A nanobody against the molybdopterin synthase catalytic subunit

The starting design is a nanobody modeled against the catalytic subunit of Acinetobacter molybdopterin synthase.

Target sequence: MNQNKTQLKQFKRVQNNPLLQEFFDDIQSFPECGGIAVFMGTVRNHHNGKQVKSLQYTAYVPLAEKLIRQIEIEVQKKFGVSYIRVVHRVGLLEIGEMAIIAICYAPHRKEAFAACEEAVERVKHEAPIWKLEFYMDGSSQHVEGCCIRTD

Starting design: QVQLQESGGGLVQAGGSLRLSCAASGRTFRIEYMGWFRQAPGKEREFVAAVDLEDDSTYYADSVKGRFTISRDNAKNTVFLQMNSLKPEDTAVYYCAGSFRLLLDFNPEKYNYWGKGTQVTVSS

This is the structural model for those sequences.
């Protein structure tokens, strides 16, 4: 399913489809940046000694969108980077599919890596996105990864 | 890529009104805010107005506040600048601009996409 990339709509941080190409299309738009850091988290074939068949991600989308955007803003300010975005996929994912991507453009590589790492870490712990693992033996388990926080 | 196309400029007498339109096309989904800048002959490009596409918050330069209104139409991928009570000092080329940076800024260097501009001339 293709996204409608012609609409003047806000960037979606929680979505069913991967958006890999769009993160790289405008490198020239950041002439002040000499560092780009990317993290891609994929579905692994095992967890805690069990063989994983697939993963189901669910989210409380309105809050997840707000929290991820807030994390991006805070990380951008903290590390002085020019651009940071984190996208988390929801729905049923098979082994090897990308669940999360983060990209950061910064003046230098140190800030780019630090911002990218912190953004991913915070999204995984703070955003209301939950993971259900399905195993090859037919069992399933809800895996901890996020705590909903109230401020 | 993103393309921005302005329309609606022209000649108007002082005290009159014009409505500028900016149609956006291409890969517009990453744009975080859009706005208008203007440049009079011999002067630097200056901020006029912007709208944050996340929550529709609007921002205006002091020189136009109360006279200009920025708005948008999501169904048509279009941003508007309604210019009322026009003065000869408003004479300039008006540029539509867009940014995919998170934090709204008045600095033209923070905007990633620009239209070609539309002339507004206010006669006395």

The binder's CDR1 lies along the target's N-terminal loop and reaches target Asp25 and Asp26. CDR2 meets target Leu8 and Arg69, while CDR3 covers target Phe30, Ile73 and Tyr83. Numbering is sequential along each chain and follows no antibody scheme. All complexes described here are computed models, and all outcomes are predictions rather than measurements.

1. The first design has tyrosine in place of binder Glu32, which forms salt bridges with target Arg13, Arg69 and Arg85, and phenylalanine in place of Asp52, which grazes target Arg69. It ranks far worse than the start. No reliable pose emerges, possibly because two acids facing a basic patch are gone.

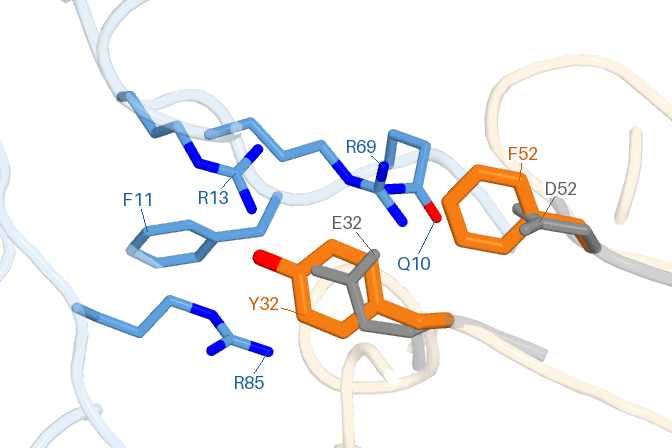
Binder Tyr32 and Phe52, overlaid on the earlier pose near target Arg13, Arg69 and Arg85, with old side chains gray, new ones orange and target residues blue. The close-ups each come from a single predicted structure, whose polar contacts are dashed; only those that persist from model to model count as bonds in the text.

2. Aspartate goes in place of binder Arg27, the salt-bridge partner of target Asp25. The predicted loss is large, and the binder's placement becomes uncertain. Repulsion between the two carboxylates is a likely cause.

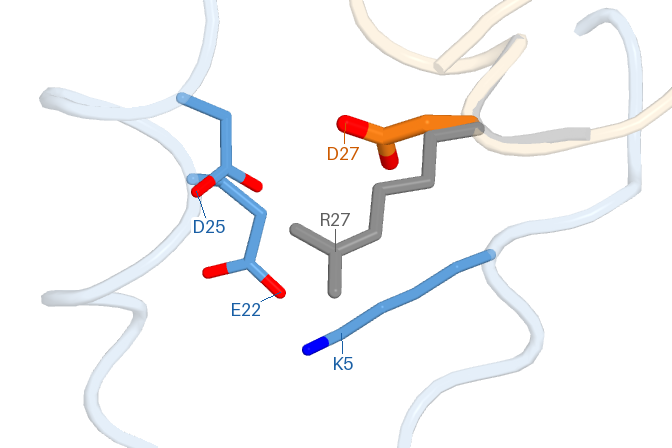
Aspartate in place of Arg27, overlaid on the earlier pose beside target Glu22 and Asp25.

3. This design has aspartate in place of binder Glu32, at the target's arginine cluster, and glycine in place of Asp52, at its edge. It is a much poorer predicted binder, without a dependable pose. The shorter acid may not reach the arginines, or glycine may loosen CDR2.

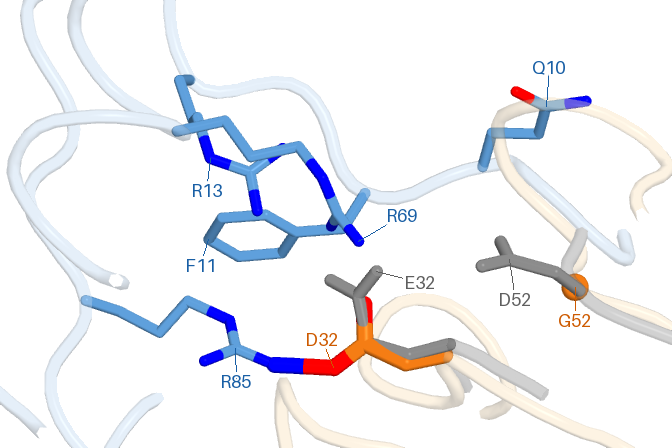
Binder Asp32 and Gly52, with target Arg13, Arg69 and Arg85.

4. Lysine stands in place of binder Arg101, which rests on target Phe30 and pairs with target Glu32. The substitution is expected to reduce affinity sharply, and no convincing complex forms. Since the charge is retained, arginine's reach or flat guanidinium group probably matters.

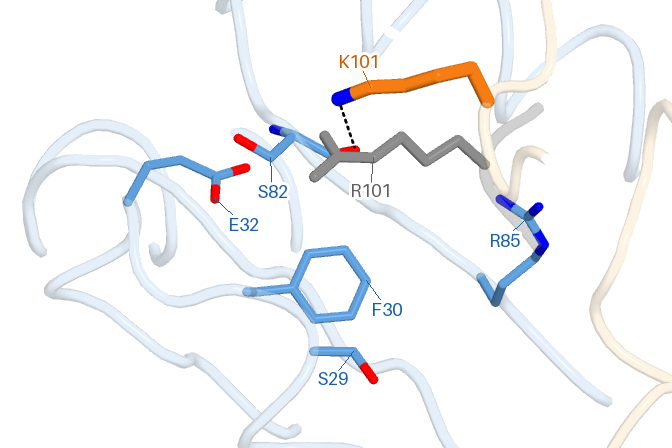
Lysine in place of Arg101, near target Phe30 and Glu32.

5. Glycine in place of binder Arg101 removes the side chain that meets target Phe30 and Glu32. The design ranks far worse and cannot be placed with confidence, plausibly for want of both packing and charge pairing.

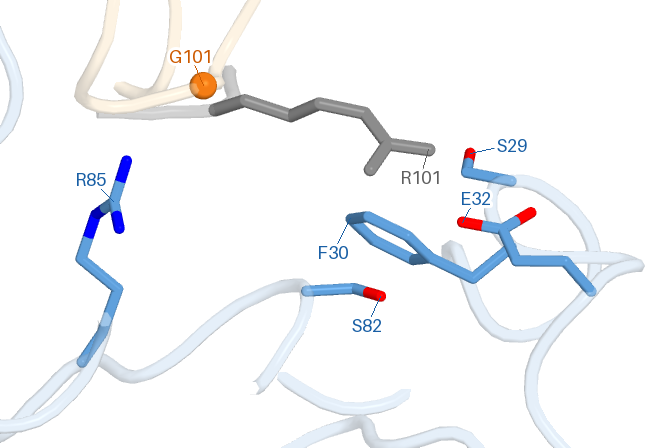
Glycine in place of Arg101, near target Phe30 and Glu32.

6. Leucine goes in place of binder Phe100, which sits among target Asp26, Ser29, Phe30 and Tyr83. The predicted gain is large, making this the best design so far. Leucine keeps these neighbors except Ser29 and preserves a backbone hydrogen bond to target Arg85. Elsewhere, binder Ala24 and Asn74 gain contacts with target Leu8 and Gln7, respectively. A smaller aliphatic group may let the whole binder settle more comfortably.

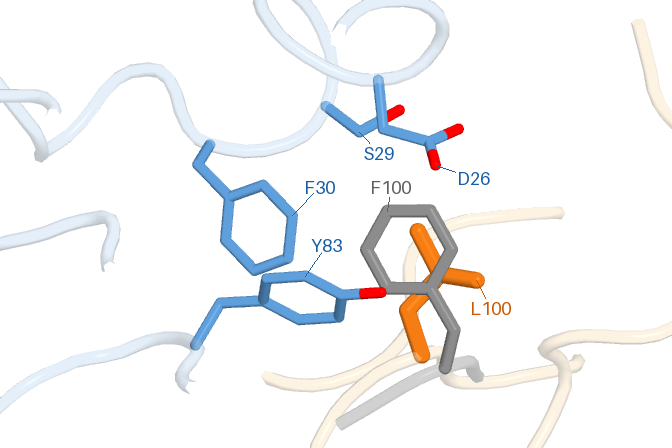
Leucine in place of Phe100, among target Asp26, Ser29, Phe30 and Tyr83.

7. With Leu100 carried forward, the binder takes lysine in place of Arg30, which contacts target Phe11, Glu22 and Asp26, and leucine in place of Glu32, which pairs with the target's arginines. The combination is predicted to be strongly deleterious and yields no trustworthy pose. Losing the acid is a plausible cause, though neither substitution is isolated.

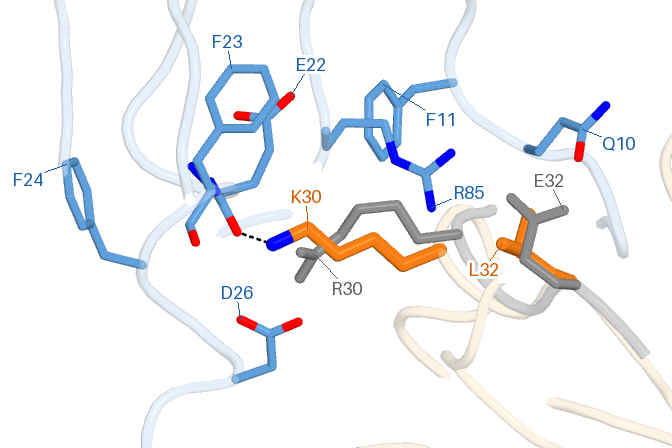
Binder Lys30 and Leu32, with target Phe11, Glu22, Asp26 and Arg85.

8. Tryptophan in place of binder Thr28, which hydrogen-bonds to the target's N-terminal backbone, accompanies leucine in place of Arg30, the partner of target Asp26. A large predicted loss follows. Trp28 lies against target Leu8 and Lys9 without those hydrogen bonds, and Leu30 retains only target Phe11. The bulky indole may disturb the pairing of the loops.

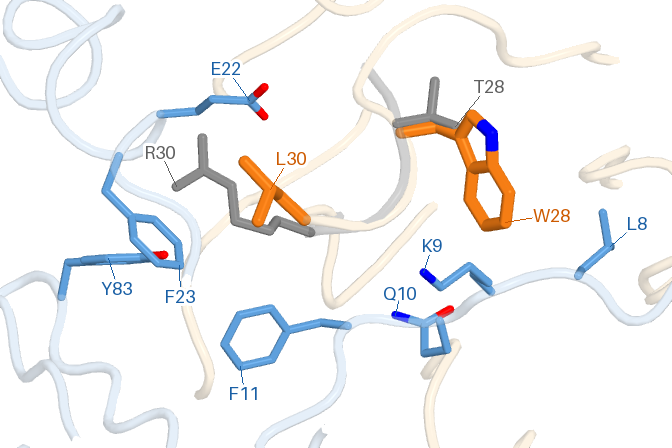
Binder Trp28 and Leu30, with target Leu8, Lys9, Phe11 and Glu22.

9. Isoleucine goes in place of binder Gly26, which only brushes target Lys5 and Thr6. The design ranks far worse, with an unresolved pose. Such light contacts explain little, but CDR1 may need a backbone conformation that favors glycine.

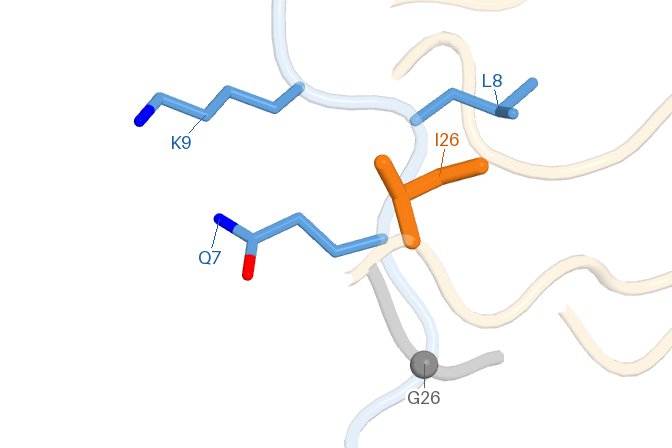
Isoleucine in place of Gly26, near target Gln7, Leu8 and Lys9.

10. Isoleucine in place of binder Arg101 puts a hydrocarbon where arginine meets target Phe30 and Glu32. It is expected to reduce affinity greatly. Isoleucine leaves both partners and merely skims target Gln76 and Ser82, suggesting that hydrophobicity alone is insufficient here.

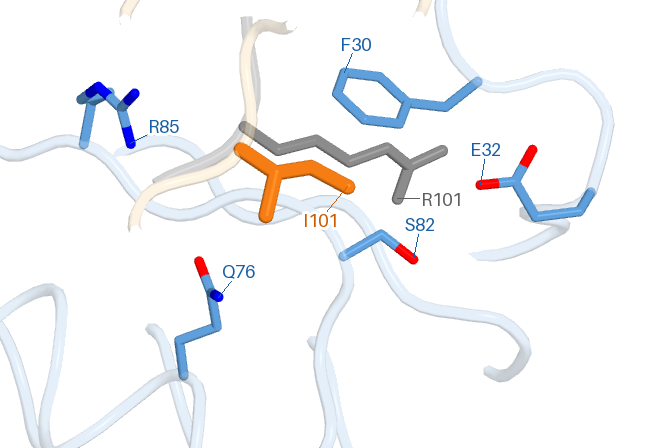
Isoleucine in place of Arg101, with target Phe30, Glu32, Gln76 and Ser82.

11. This design has serine in place of binder Arg101, beside target Phe30 and Glu32, and proline in place of Tyr113, which hydrogen-bonds to target Asp26. It is a far poorer predicted binder. Ser101 bonds to target Gln76 instead, and Pro113 makes no lasting contact. Either change could weaken the hold of CDR3.

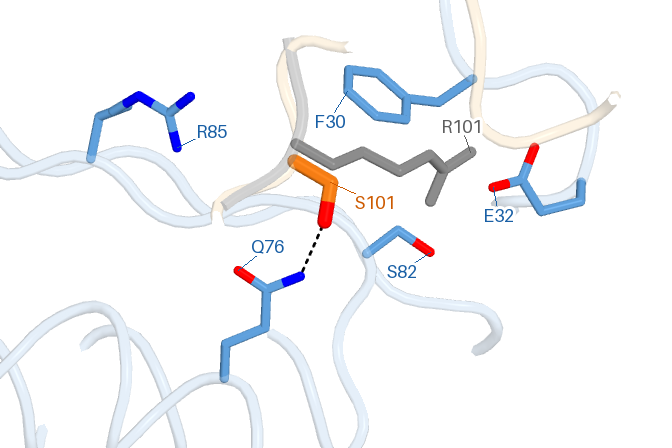
Serine in place of Arg101, with target Phe30, Glu32 and Gln76.

12. Tyrosine stands in place of binder Leu100, which touches target Asp26, Phe30 and Tyr83. The predicted loss is large. Those contacts persist, but binder Thr28, Phe29 and Asn74 lose contacts with the target's N-terminal loop. An aromatic ring here may shift how the binder sits.

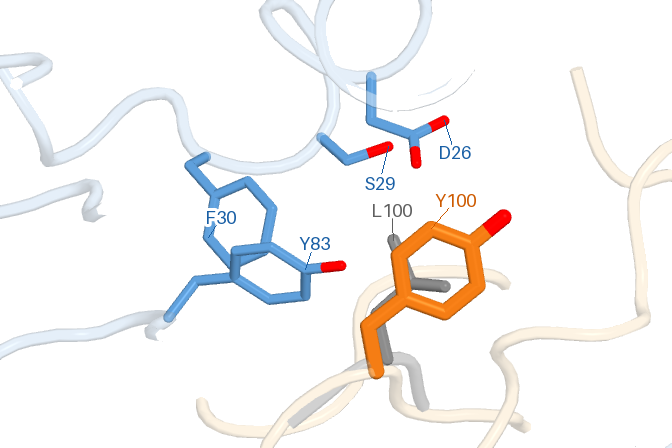
Tyrosine in place of Leu100, among target Asp26, Phe30 and Tyr83.

13. The binder takes isoleucine in place of Phe29, which nestles against the target's N-terminal loop and Glu22, and lysine in place of Leu102, which contacts target Arg69, Glu72, Ile73 and Arg85. The pair is predicted to be highly deleterious, leaving no well-defined complex. Lost aromatic packing and a positive charge beside arginines may each contribute.

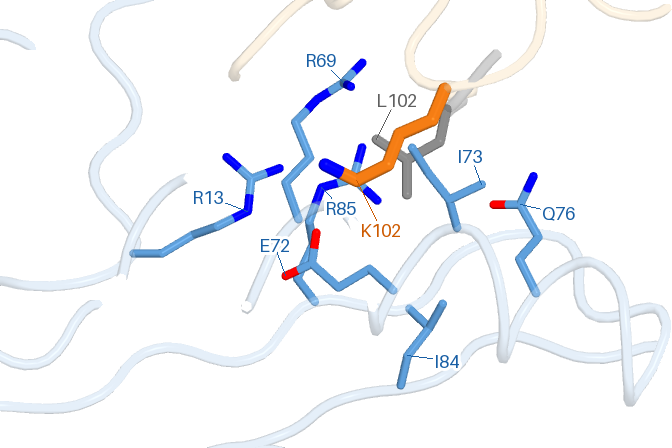
Lysine in place of Leu102, overlaid on the earlier pose near target Arg69, Glu72, Ile73 and Arg85.

14. Glutamine in place of binder Glu54 neutralizes a salt-bridge partner of target Arg69. The design ranks far worse. Gln54 still touches Arg69 and adds a backbone hydrogen bond to target Gln10, while binder Asp52 takes over the salt bridge. These local changes hardly explain the result, though hydrogen bonds lost at binder Thr28 may contribute.

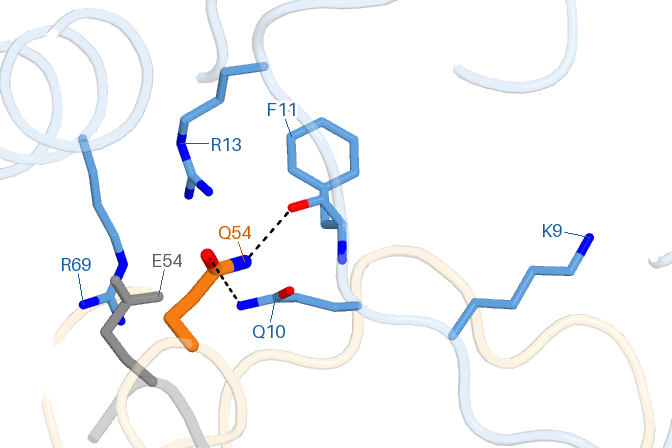
Glutamine in place of Glu54, near target Gln10 and Arg69.

15. Lysine in place of binder Arg27, which pairs with target Asp25, accompanies leucine in place of Thr28, which bonds to the backbone of target Lys5, Thr6 and Leu8. The combination is predicted to be beneficial and becomes the best design so far. Lys27 keeps the salt bridge. Leu28 keeps the backbone bond to target Lys5 and lies along Thr6, Gln7 and Leu8, while binder Arg72 gains a bond to the Leu8 backbone. Broader packing may help, but the substitutions' effects cannot be separated.

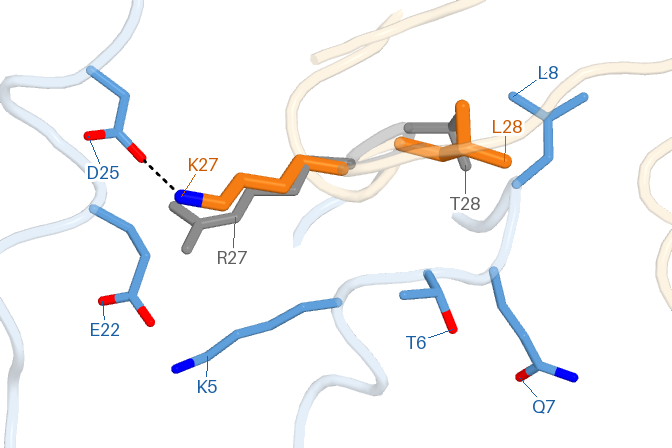
Binder Lys27 and Leu28, with target Lys5, Thr6, Gln7, Leu8 and Asp25.

16. With Lys27 and Leu28 retained, the binder takes proline in place of Arg30, now touching target Phe11 and Tyr83, and leucine in place of Asp52, marginally in contact with target Arg69. A large predicted loss results. Pro30 keeps only Phe11, Leu52 remains peripheral, and CDR1 loses its backbone bonds to target Lys5. Proline may distort the loop.

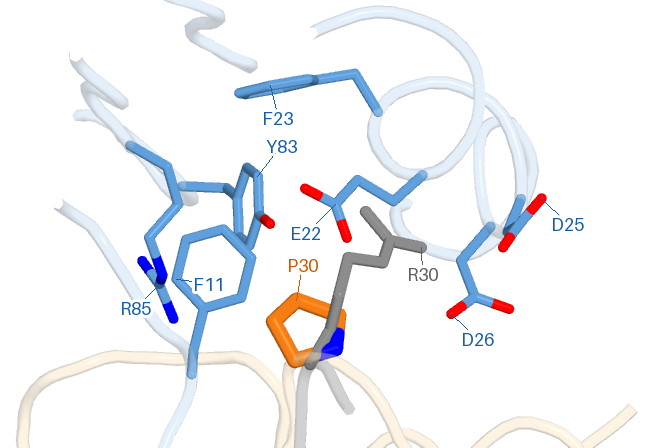
Proline in place of Arg30, near target Phe11 and Tyr83.

17. Serine goes in place of binder Glu54, which leans on target Arg69, and phenylalanine in place of Leu100, which touches target Phe30 and Tyr83. This design ranks worse. Ser54 adds contact with target Gln10 and Phe100 with target Ser29, but binder Arg101 loses its packing against target Phe30. The restored ring may crowd its neighbor, although serine could also contribute.

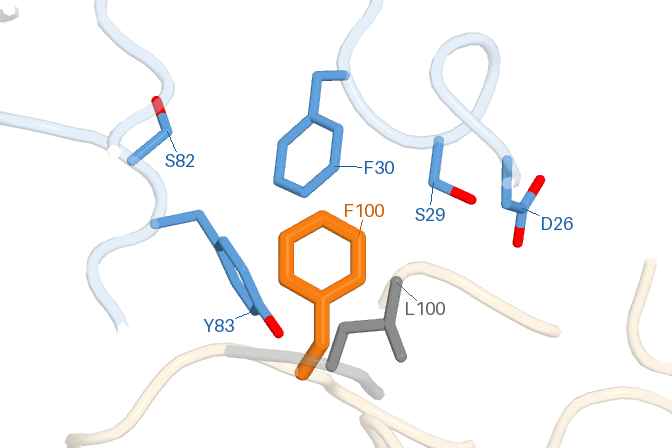
Phenylalanine in place of Leu100, among target Ser29, Phe30 and Tyr83.

18. This design has methionine in place of binder Arg30, which contacts target Phe11 and Tyr83, and tryptophan in place of Glu54, beside target Arg69. The pair is expected to enhance affinity and is kept. Met30 fits against target Phe11, Glu22 and Phe23. Trp54 spreads over target Gln10, Glu65, Lys66 and Arg69, and binder Lys27 adds a salt bridge to target Asp26. Together these gains may outweigh losses such as the bridge from binder Glu32 to target Arg69.

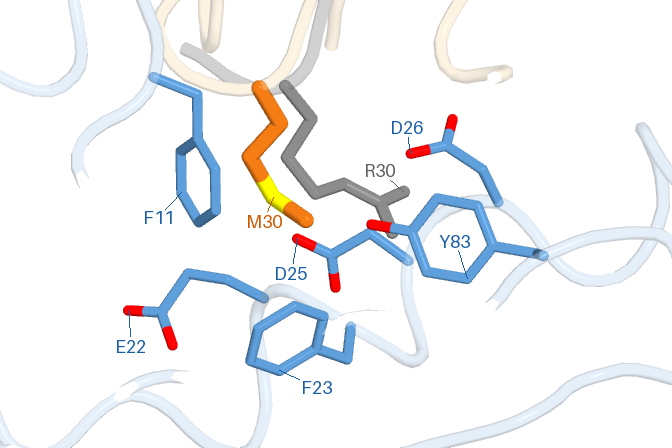
Methionine in place of Arg30, near target Phe11, Glu22 and Phe23.

The best design overall carries Lys27, Leu28, Met30, Trp54 and Leu100. It ranks far better than the start, and its interface is modeled with confidence.

Final design: QVQLQESGGGLVQAGGSLRLSCAASGKLFMIEYMGWFRQAPGKEREFVAAVDLWDDSTYYADSVKGRFTISRDNAKNTVFLQMNSLKPEDTAVYYCAGSLRLLLDFNPEKYNYWGKGTQVTVSS

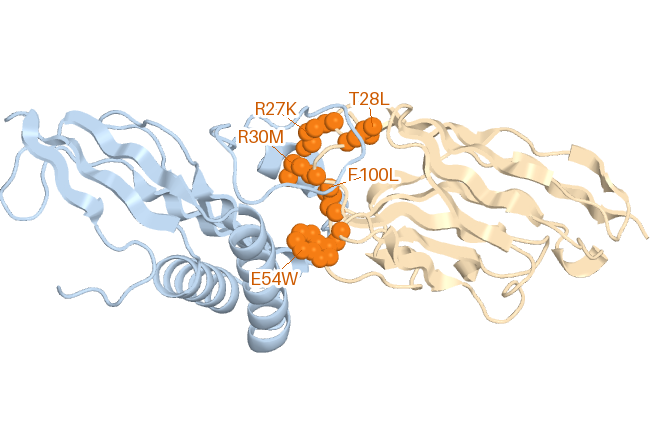
The final complex, with the target pale blue, the binder pale orange and side chains that differ from the start as orange spheres.

Against this target, the predictions favor nonpolar packing flanked by matched charges. In CDR1, binder Leu28 and Phe29 pair with the backbone of target Lys5, while binder Ile31 and Met34, joined by Leu53 of CDR2, gather around target Leu8. The favored binder charges are a cation at position 27 for target Asp25 and Asp26, glutamate at 32 for target Arg13 and Arg85, and specifically arginine at 101 for target Phe30 and Glu32.

Leucine is preferred to an aromatic ring at binder position 100, and Leu102 and Leu103 cover target Ile73. Methionine at binder position 30 and tryptophan at 54 are supported only as a pair, as are Lys27 and Leu28. The predictions disfavor an acid at binder position 27, isoleucine at 26, glutamine at 54 and every tested replacement of Arg101. Proline at 30, lysine at 102 and substitutions at 32 also look best avoided, though each appears only alongside another change.